Designing a nanobody against photoactive yellow protein

The surface this nanobody covers on photoactive yellow protein, a bacterial light sensor, combines an acidic stretch near the N-terminus with neighbouring strands, loops and short helices. Nothing here is measured: a model predicts every structure and every effect on binding.

Target sequence: MEMIKFGQDDIENAMADMGDAQIDDLAFGAIQLDETGTILAYNAAEGELTGRSPQDVIGKNFFKDIAPCTDTEEFGGRFREGVANGDLNAMFEYVFDYQMQPTKVKVHMKRAITGDSYWIFVKRV

Starting nanobody: QVQLVESGGGLVQPGRSLRLSCAASGYTVSRRVMAWYRQAPGKQRELVASITSDGRTKYADSVKGRFTISRDNGKNTVYLQMNSLKPEDTAVYYCNVIGSPYWGQGTQVTVSS

Modelled complex:
Amino acid sequence: MEMIKFGQDDIENAMADMGDAQIDDLAFGAIQLDETGTILAYNAAEGELTGRSPQDVIGKNFFKDIAPCTDTEEFGGRFREGVANGDLNAMFEYVFDYQMQPTKVKVHMKRAITGDSYWIFVKRV
Amino acid sequence: QVQLVESGGGLVQPGRSLRLSCAASGYTVSRRVMAWYRQAPGKQRELVASITSDGRTKYADSVKGRFTISRDNGKNTVYLQMNSLKPEDTAVYYCNVIGSPYWGQGTQVTVSS
Repeated sequence: MEMIKFGQDDIENAMADMGDAQIDDLAFGAIQLDETGTILAYNAAEGELTGRSPQDVIGKNFFKDIAPCTDTEEFGGRFREGVANGDLNAMFEYVFDYQMQPTKVKVHMKRAITGDSYWIFVKRV
Repeated sequence: QVQLVESGGGLVQPGRSLRLSCAASGYTVSRRVMAWYRQAPGKQRELVASITSDGRTKYADSVKGRFTISRDNGKNTVYLQMNSLKPEDTAVYYCNVIGSPYWGQGTQVTVSS
């Protein structure tokens, strides 16, 4: 049974208490970005979803290097607007398709408690 | 439990070298952007150096060419080699996982003639 649920209201507080093993145990993808989209964390569930190894993506840019299909108004635009406003909390559906089988997902974007980083949570629909 | 433990600080004369170590628990250093920060009395904490999982590094302008960040994935440890130390480098040095709220206790570096 999962301790943390996709989309829960206080997910950013729950994430702050977790080390890498706990984040890898989540049943959904978790990506942490800085304000420019640099990948700070990338869990095992996201790696299984996208076919990418977590250690190969850390420090690369999510929108430019790893998931250019997300550099759109609907995904990247929401992220950048939320960063600019200091108020990122968005939930929507999207299709990931860059160098992977097209996969429909539900996305939850949430500002992390550090204030200068941002979570992207992903589950298959 | 997440833990970061810095060591290797000390009192040294200008021009000398020190090597700082950061032992990490709960984080895998090869899967994170690891960083060194420093904080001098009365100043804000500032980024000194960072290293990505694929080994790309960044440095503050004030330390470029003198400091080198590195890591040993087998020991889950990050290092800061500090050469040509100056009085202006005097500070408490902290390691941190970028994006994490956890900080170690830091290690004091004092450069004084």

Numbering runs sequentially along each chain, not by an antibody scheme. Each candidate makes one edit to the nanobody and is compared with the parent sequence, the best design so far. CDR1, CDR2 and CDR3 are the nanobody's binding loops.

What does Tyr27Asn do in CDR1? Prediction: the candidate binds much more weakly and is dropped. Tyr27 only grazes the target's Asp20, yet with asparagine the model cannot place the nanobody confidently. So small a contact does not explain the loss; the ring may support the loop's shape.

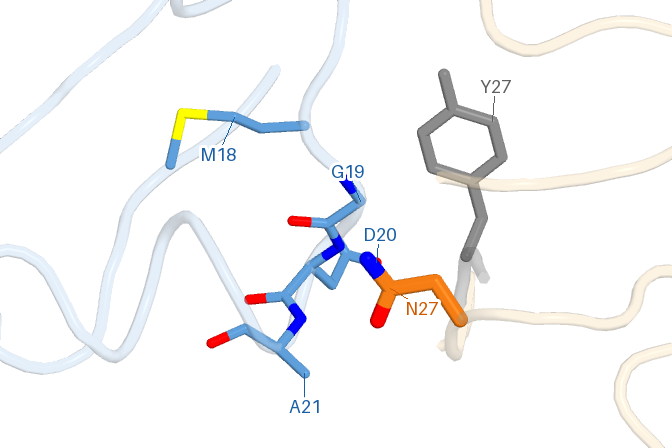
Tyr27Asn laid onto the parent's pose near target Gly19 and Asp20, with the old side chain gray, the new one orange and target residues blue. The close-ups each come from a single predicted structure, whose polar contacts are dashed; the description keeps to bonds found in a majority of the models.

How does Thr28Ile, next door, fare? Prediction: it binds more tightly and becomes the parent sequence. Isoleucine keeps threonine's backbone hydrogen bond to the target's Asp20 and also packs against that residue, while the nanobody's Arg31 gains contact with target Pro54. The larger nonpolar side chain probably makes a closer fit.

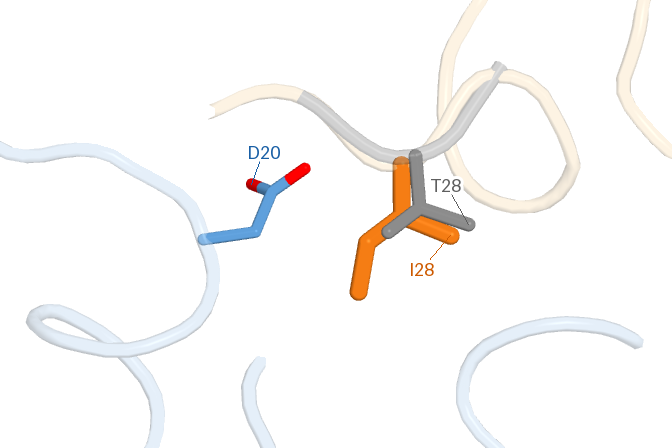
Thr28Ile beside target Asp20.

What follows from Arg32Lys in CDR1? Prediction: binding is much weaker, and the edit is discarded. Arg32 forms a salt bridge with the target's Asp20, whereas the lysine candidate has no reliable pose. Both residues are positive, so arginine's reach and broad, flat guanidinium group may matter as well as charge.

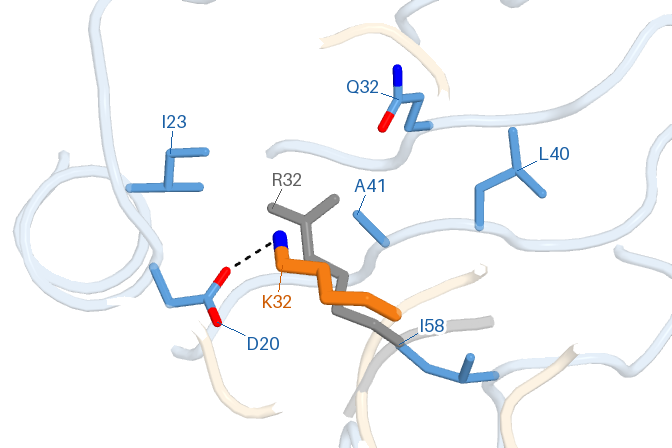
Arg32Lys among target Asp20, Ile23, Gln32 and Leu40.

What about Ile98Lys in CDR3? Prediction: the nanobody binds far more weakly, so Ile98 stays. Isoleucine rests against the target's Leu40, a match of nonpolar side chains. With lysine the placement becomes uncertain, plausibly because a charge is costly to bury beside leucine.

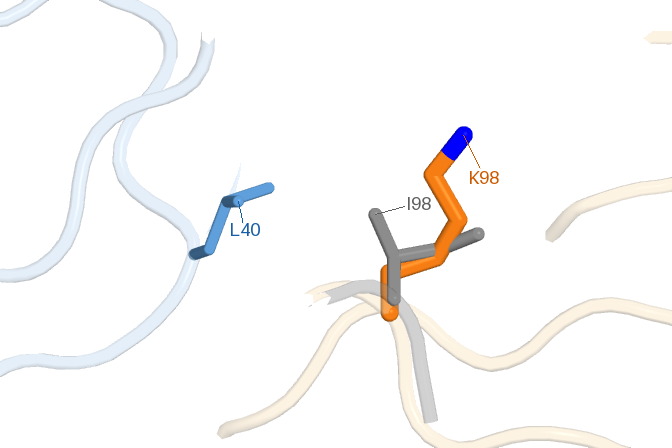
Ile98Lys laid onto the parent's pose beside target Leu40.

What is the effect of Arg31Gly in CDR1? Prediction: this candidate binds much more weakly and is set aside. On the target, Arg31 makes a salt bridge with Asp24, hydrogen-bonds to the backbone of Tyr42 and lies against Pro54 and Gln55. Glycine has no side chain to do this work, and no dependable pose emerges.

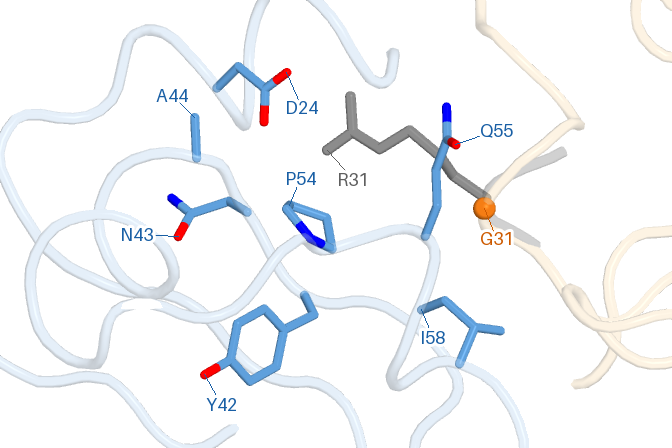
Arg31Gly laid onto the parent's pose near target Asp24, Tyr42, Pro54 and Gln55.

How does Thr52Val in CDR2 compare? Prediction: it binds more tightly and is carried forward alongside Ile28. Both residues sit against the target's Gly59, so the contacts do not explain the gain. Valine replaces a hydroxyl with a methyl group, which may suit a partly buried position.

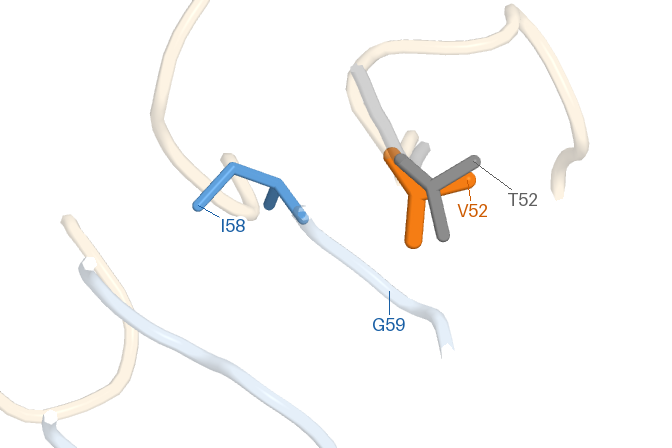
Thr52Val near target Ile58 and Gly59.

What happens with Gly26His in CDR1? Prediction: binding is far weaker, and the parent sequence stands. The backbone-to-backbone hydrogen bond with the target's Asp20 survives, leaving the cause unclear. Glycine may allow a loop conformation that other residues adopt less easily.

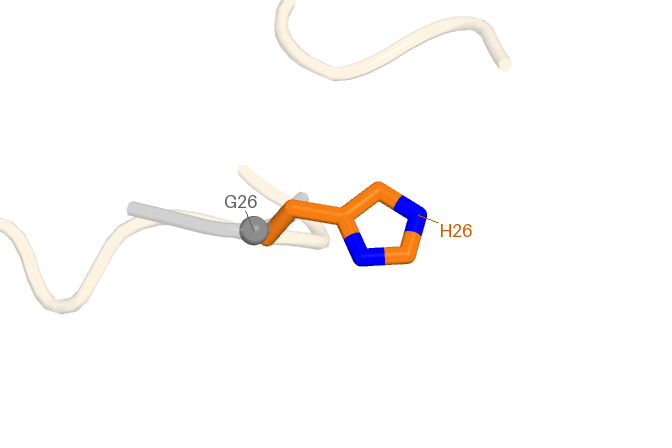
Gly26His, with no target residue close enough to be drawn.

What does Arg31Val do in CDR1? Prediction: it binds more weakly and is not kept. Valine still touches the target's Gln55 but loses the links to Asp24, Tyr42 and Pro54. In CDR2, Ser53 and Arg56 also lose their hydrogen bonds to the backbone of target Ile58 and Gly59, respectively. Arg31 may therefore help seat the neighbouring loop.

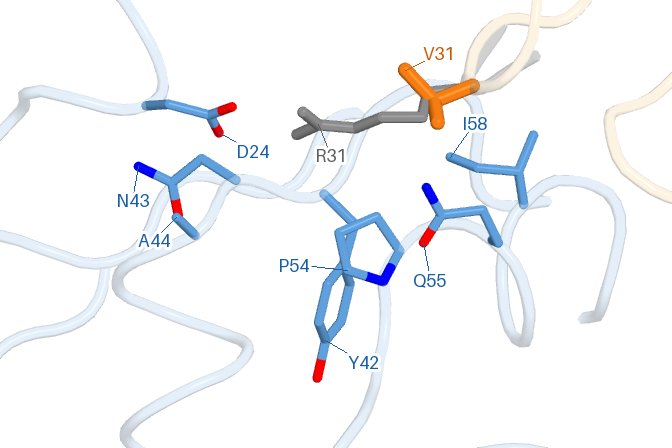
Arg31Val near target Asp24, Tyr42, Pro54 and Gln55.

How does Ile98Leu in CDR3 turn out? Prediction: binding is about the same, and the parent sequence keeps Ile98. Leucine meets the target's Leu40 as isoleucine does, although the nanobody's Arg56 loses its hydrogen bond to target Gly59. Taken with the lysine result, this suggests that nonpolar character matters more here than branching.

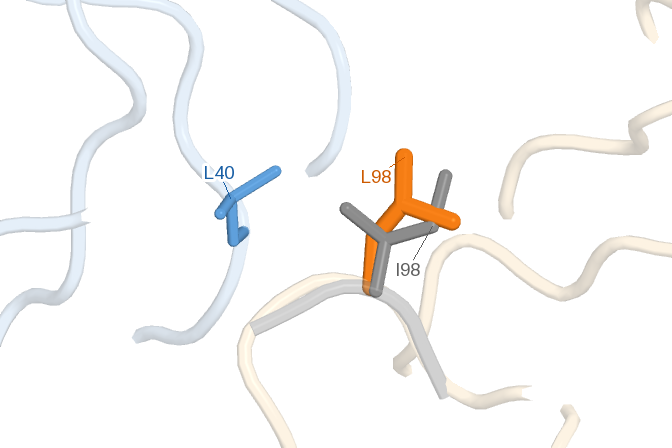
Ile98Leu beside target Leu40.

What comes of Val52Ile in CDR2? Prediction: it binds about as tightly as the parent sequence, so Val52 remains. Isoleucine keeps the contact with the target's Gly59 and adds none. There seems to be room for the extra carbon, but no reward for it.

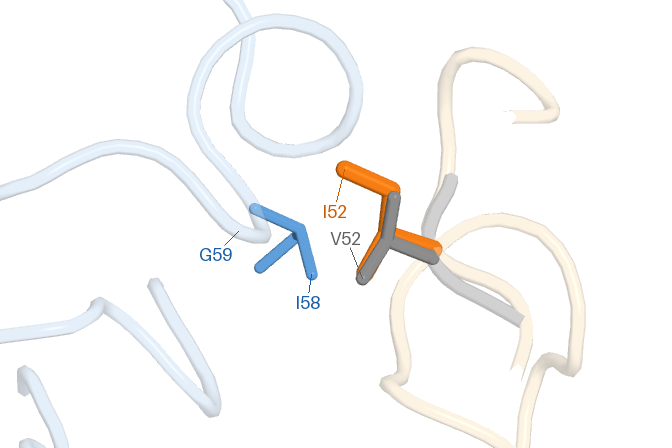
Val52Ile near target Ile58 and Gly59.

How does Tyr27Gln in CDR1 fare? Prediction: the candidate binds much more weakly and is dropped. As with asparagine, the model cannot settle on a pose. Neither amide replaces a tyrosine that merely brushes the target's Asp20, which again suggests a structural role for the ring.

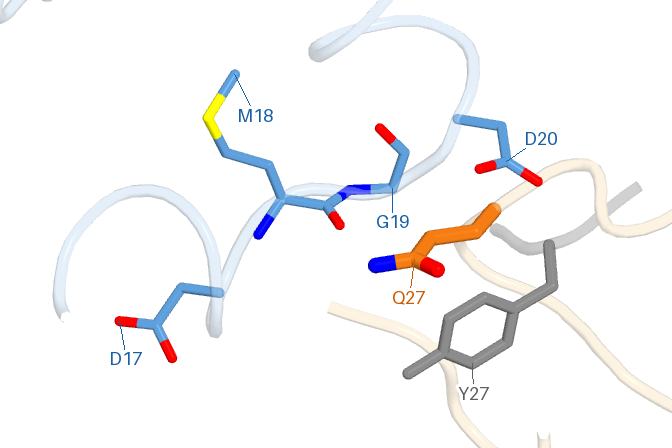
Tyr27Gln laid onto the parent's pose near target Asp17, Met18, Gly19 and Asp20.

What about Arg32Tyr in CDR1? Prediction: binding is far weaker, so Arg32 stays. Neutral tyrosine cannot form the salt bridge with the target's Asp20, and the complex is poorly defined. Lysine offers charge and tyrosine a flat group, but this site appears to need arginine's combination of them.

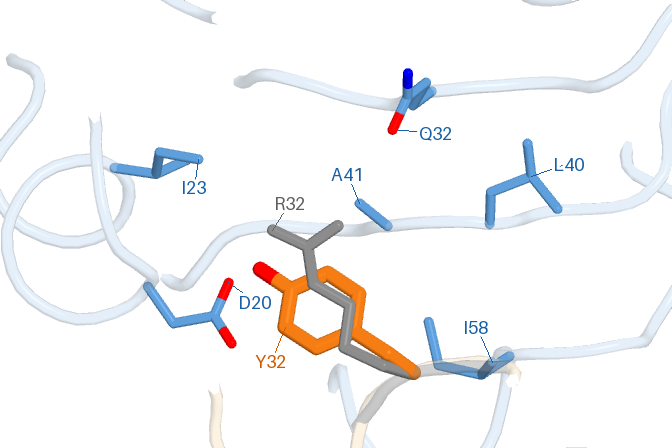
Arg32Tyr laid onto the parent's pose among target Asp20, Ile23, Gln32 and Leu40.

What does Gly26Pro do in CDR1? Prediction: it binds more weakly and is discarded, though it costs less than histidine. Proline retains the backbone hydrogen bond with the target's Asp20 and adds contact with target Gly19. These contacts do not account for the loss, but both replacements could restrict a backbone that needs glycine's freedom.

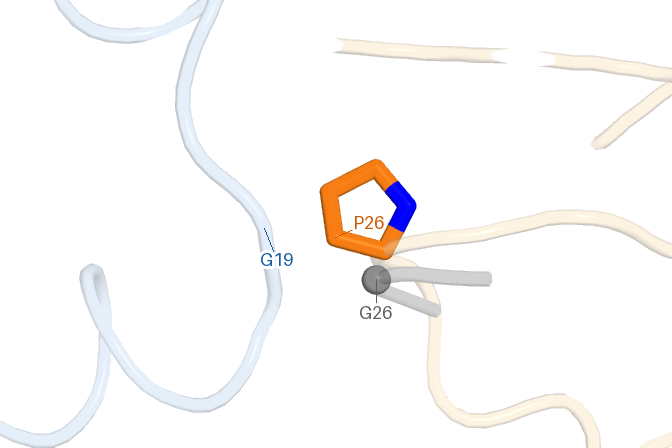
Gly26Pro beside target Gly19.

What happens when Ile28Thr restores the starting residue in CDR1? Prediction: the nanobody binds more weakly, so Ile28 is retained. The backbone hydrogen bond to the target's Asp20 remains, but the packing against it disappears. This mirrors the earlier gain, now with Val52 present, and supports packing as its cause.

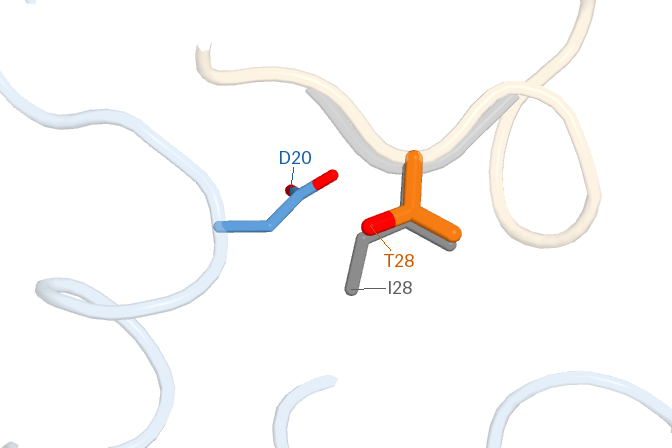
Ile28Thr beside target Asp20.

How does Tyr102Val in CDR3 compare? Prediction: it binds more tightly and becomes the parent sequence. Tyr102 hydrogen-bonds to the target's Asp17, whereas valine packs against it, and Val2 in the nanobody's framework now touches Asp17 too. The smaller side chain may allow a snugger fit that outweighs a hydrogen bond for which water competes.

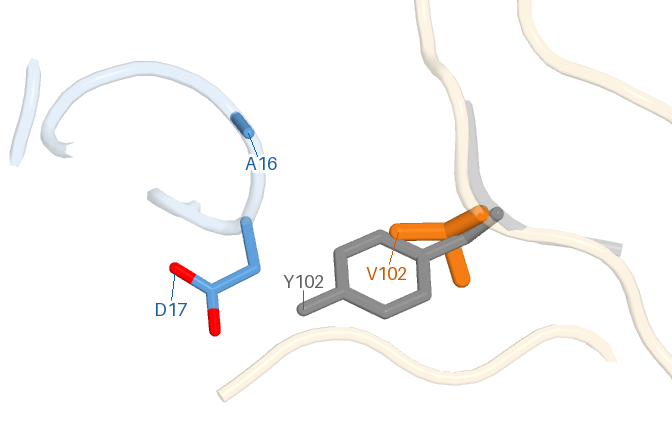
Tyr102Val near target Ala16 and Asp17.

What follows from Ile28His in CDR1? Prediction: binding is weaker, and Ile28 stays. Histidine keeps the backbone hydrogen bond to the target's Asp20 and trades isoleucine's packing for a further hydrogen bond. The nanobody's Arg31 gains contact with Asp20 but loses target Pro54. As with threonine, a polar side chain seems to fit less well here.

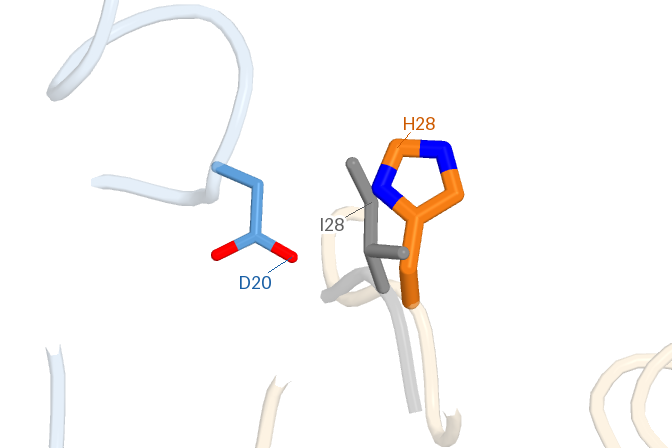
Ile28His beside target Asp20.

The best design carries Thr28Ile, Thr52Val and Tyr102Val. It is predicted to bind much more tightly than the starting nanobody, and its interface is modelled with confidence.

Final nanobody: QVQLVESGGGLVQPGRSLRLSCAASGYIVSRRVMAWYRQAPGKQRELVASIVSDGRTKYADSVKGRFTISRDNGKNTVYLQMNSLKPEDTAVYYCNVIGSPVWGQGTQVTVSS

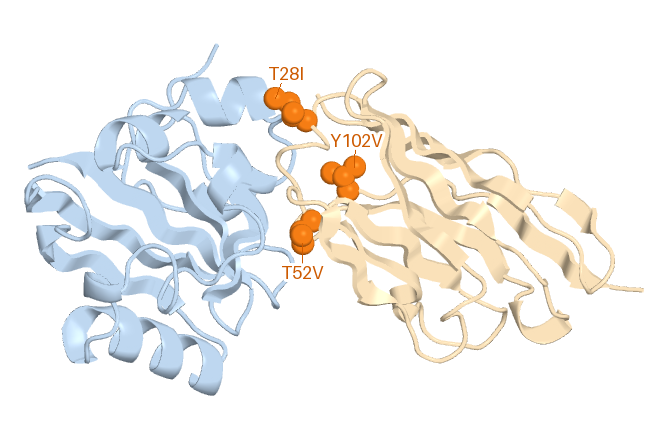
The final complex, with the target pale blue, the nanobody pale orange and the side chains that differ from the start as orange spheres.

What does this target want from a binder? The predictions favor arginines at nanobody positions 31 and 32, paired with the target's Asp24 and Asp20, in a CDR1 that keeps Gly26 and Tyr27. They also favor aliphatic side chains: isoleucine at 28 against target Asp20, valine or isoleucine at 52 near Gly59, isoleucine or leucine at 98 against Leu40, and valine at 102 against Asp17.

Other modelled contacts are untested by edits. The nanobody's Ser53 and Arg56 hydrogen-bond to target backbone across Gln55, Ile58 and Gly59, its Gly99 bonds to target Gln32, and its Pro101 rests on target Ala16, Ile113 and Thr114.

The predictions argue against replacing either CDR1 arginine, putting a charge beside target Leu40, or changing nanobody Gly26 or Tyr27 just because their side chains contribute little contact. Nor do they favor a hydrogen bond for its own sake: at positions 28 and 102, nonpolar packing against an aspartate is predicted to serve better.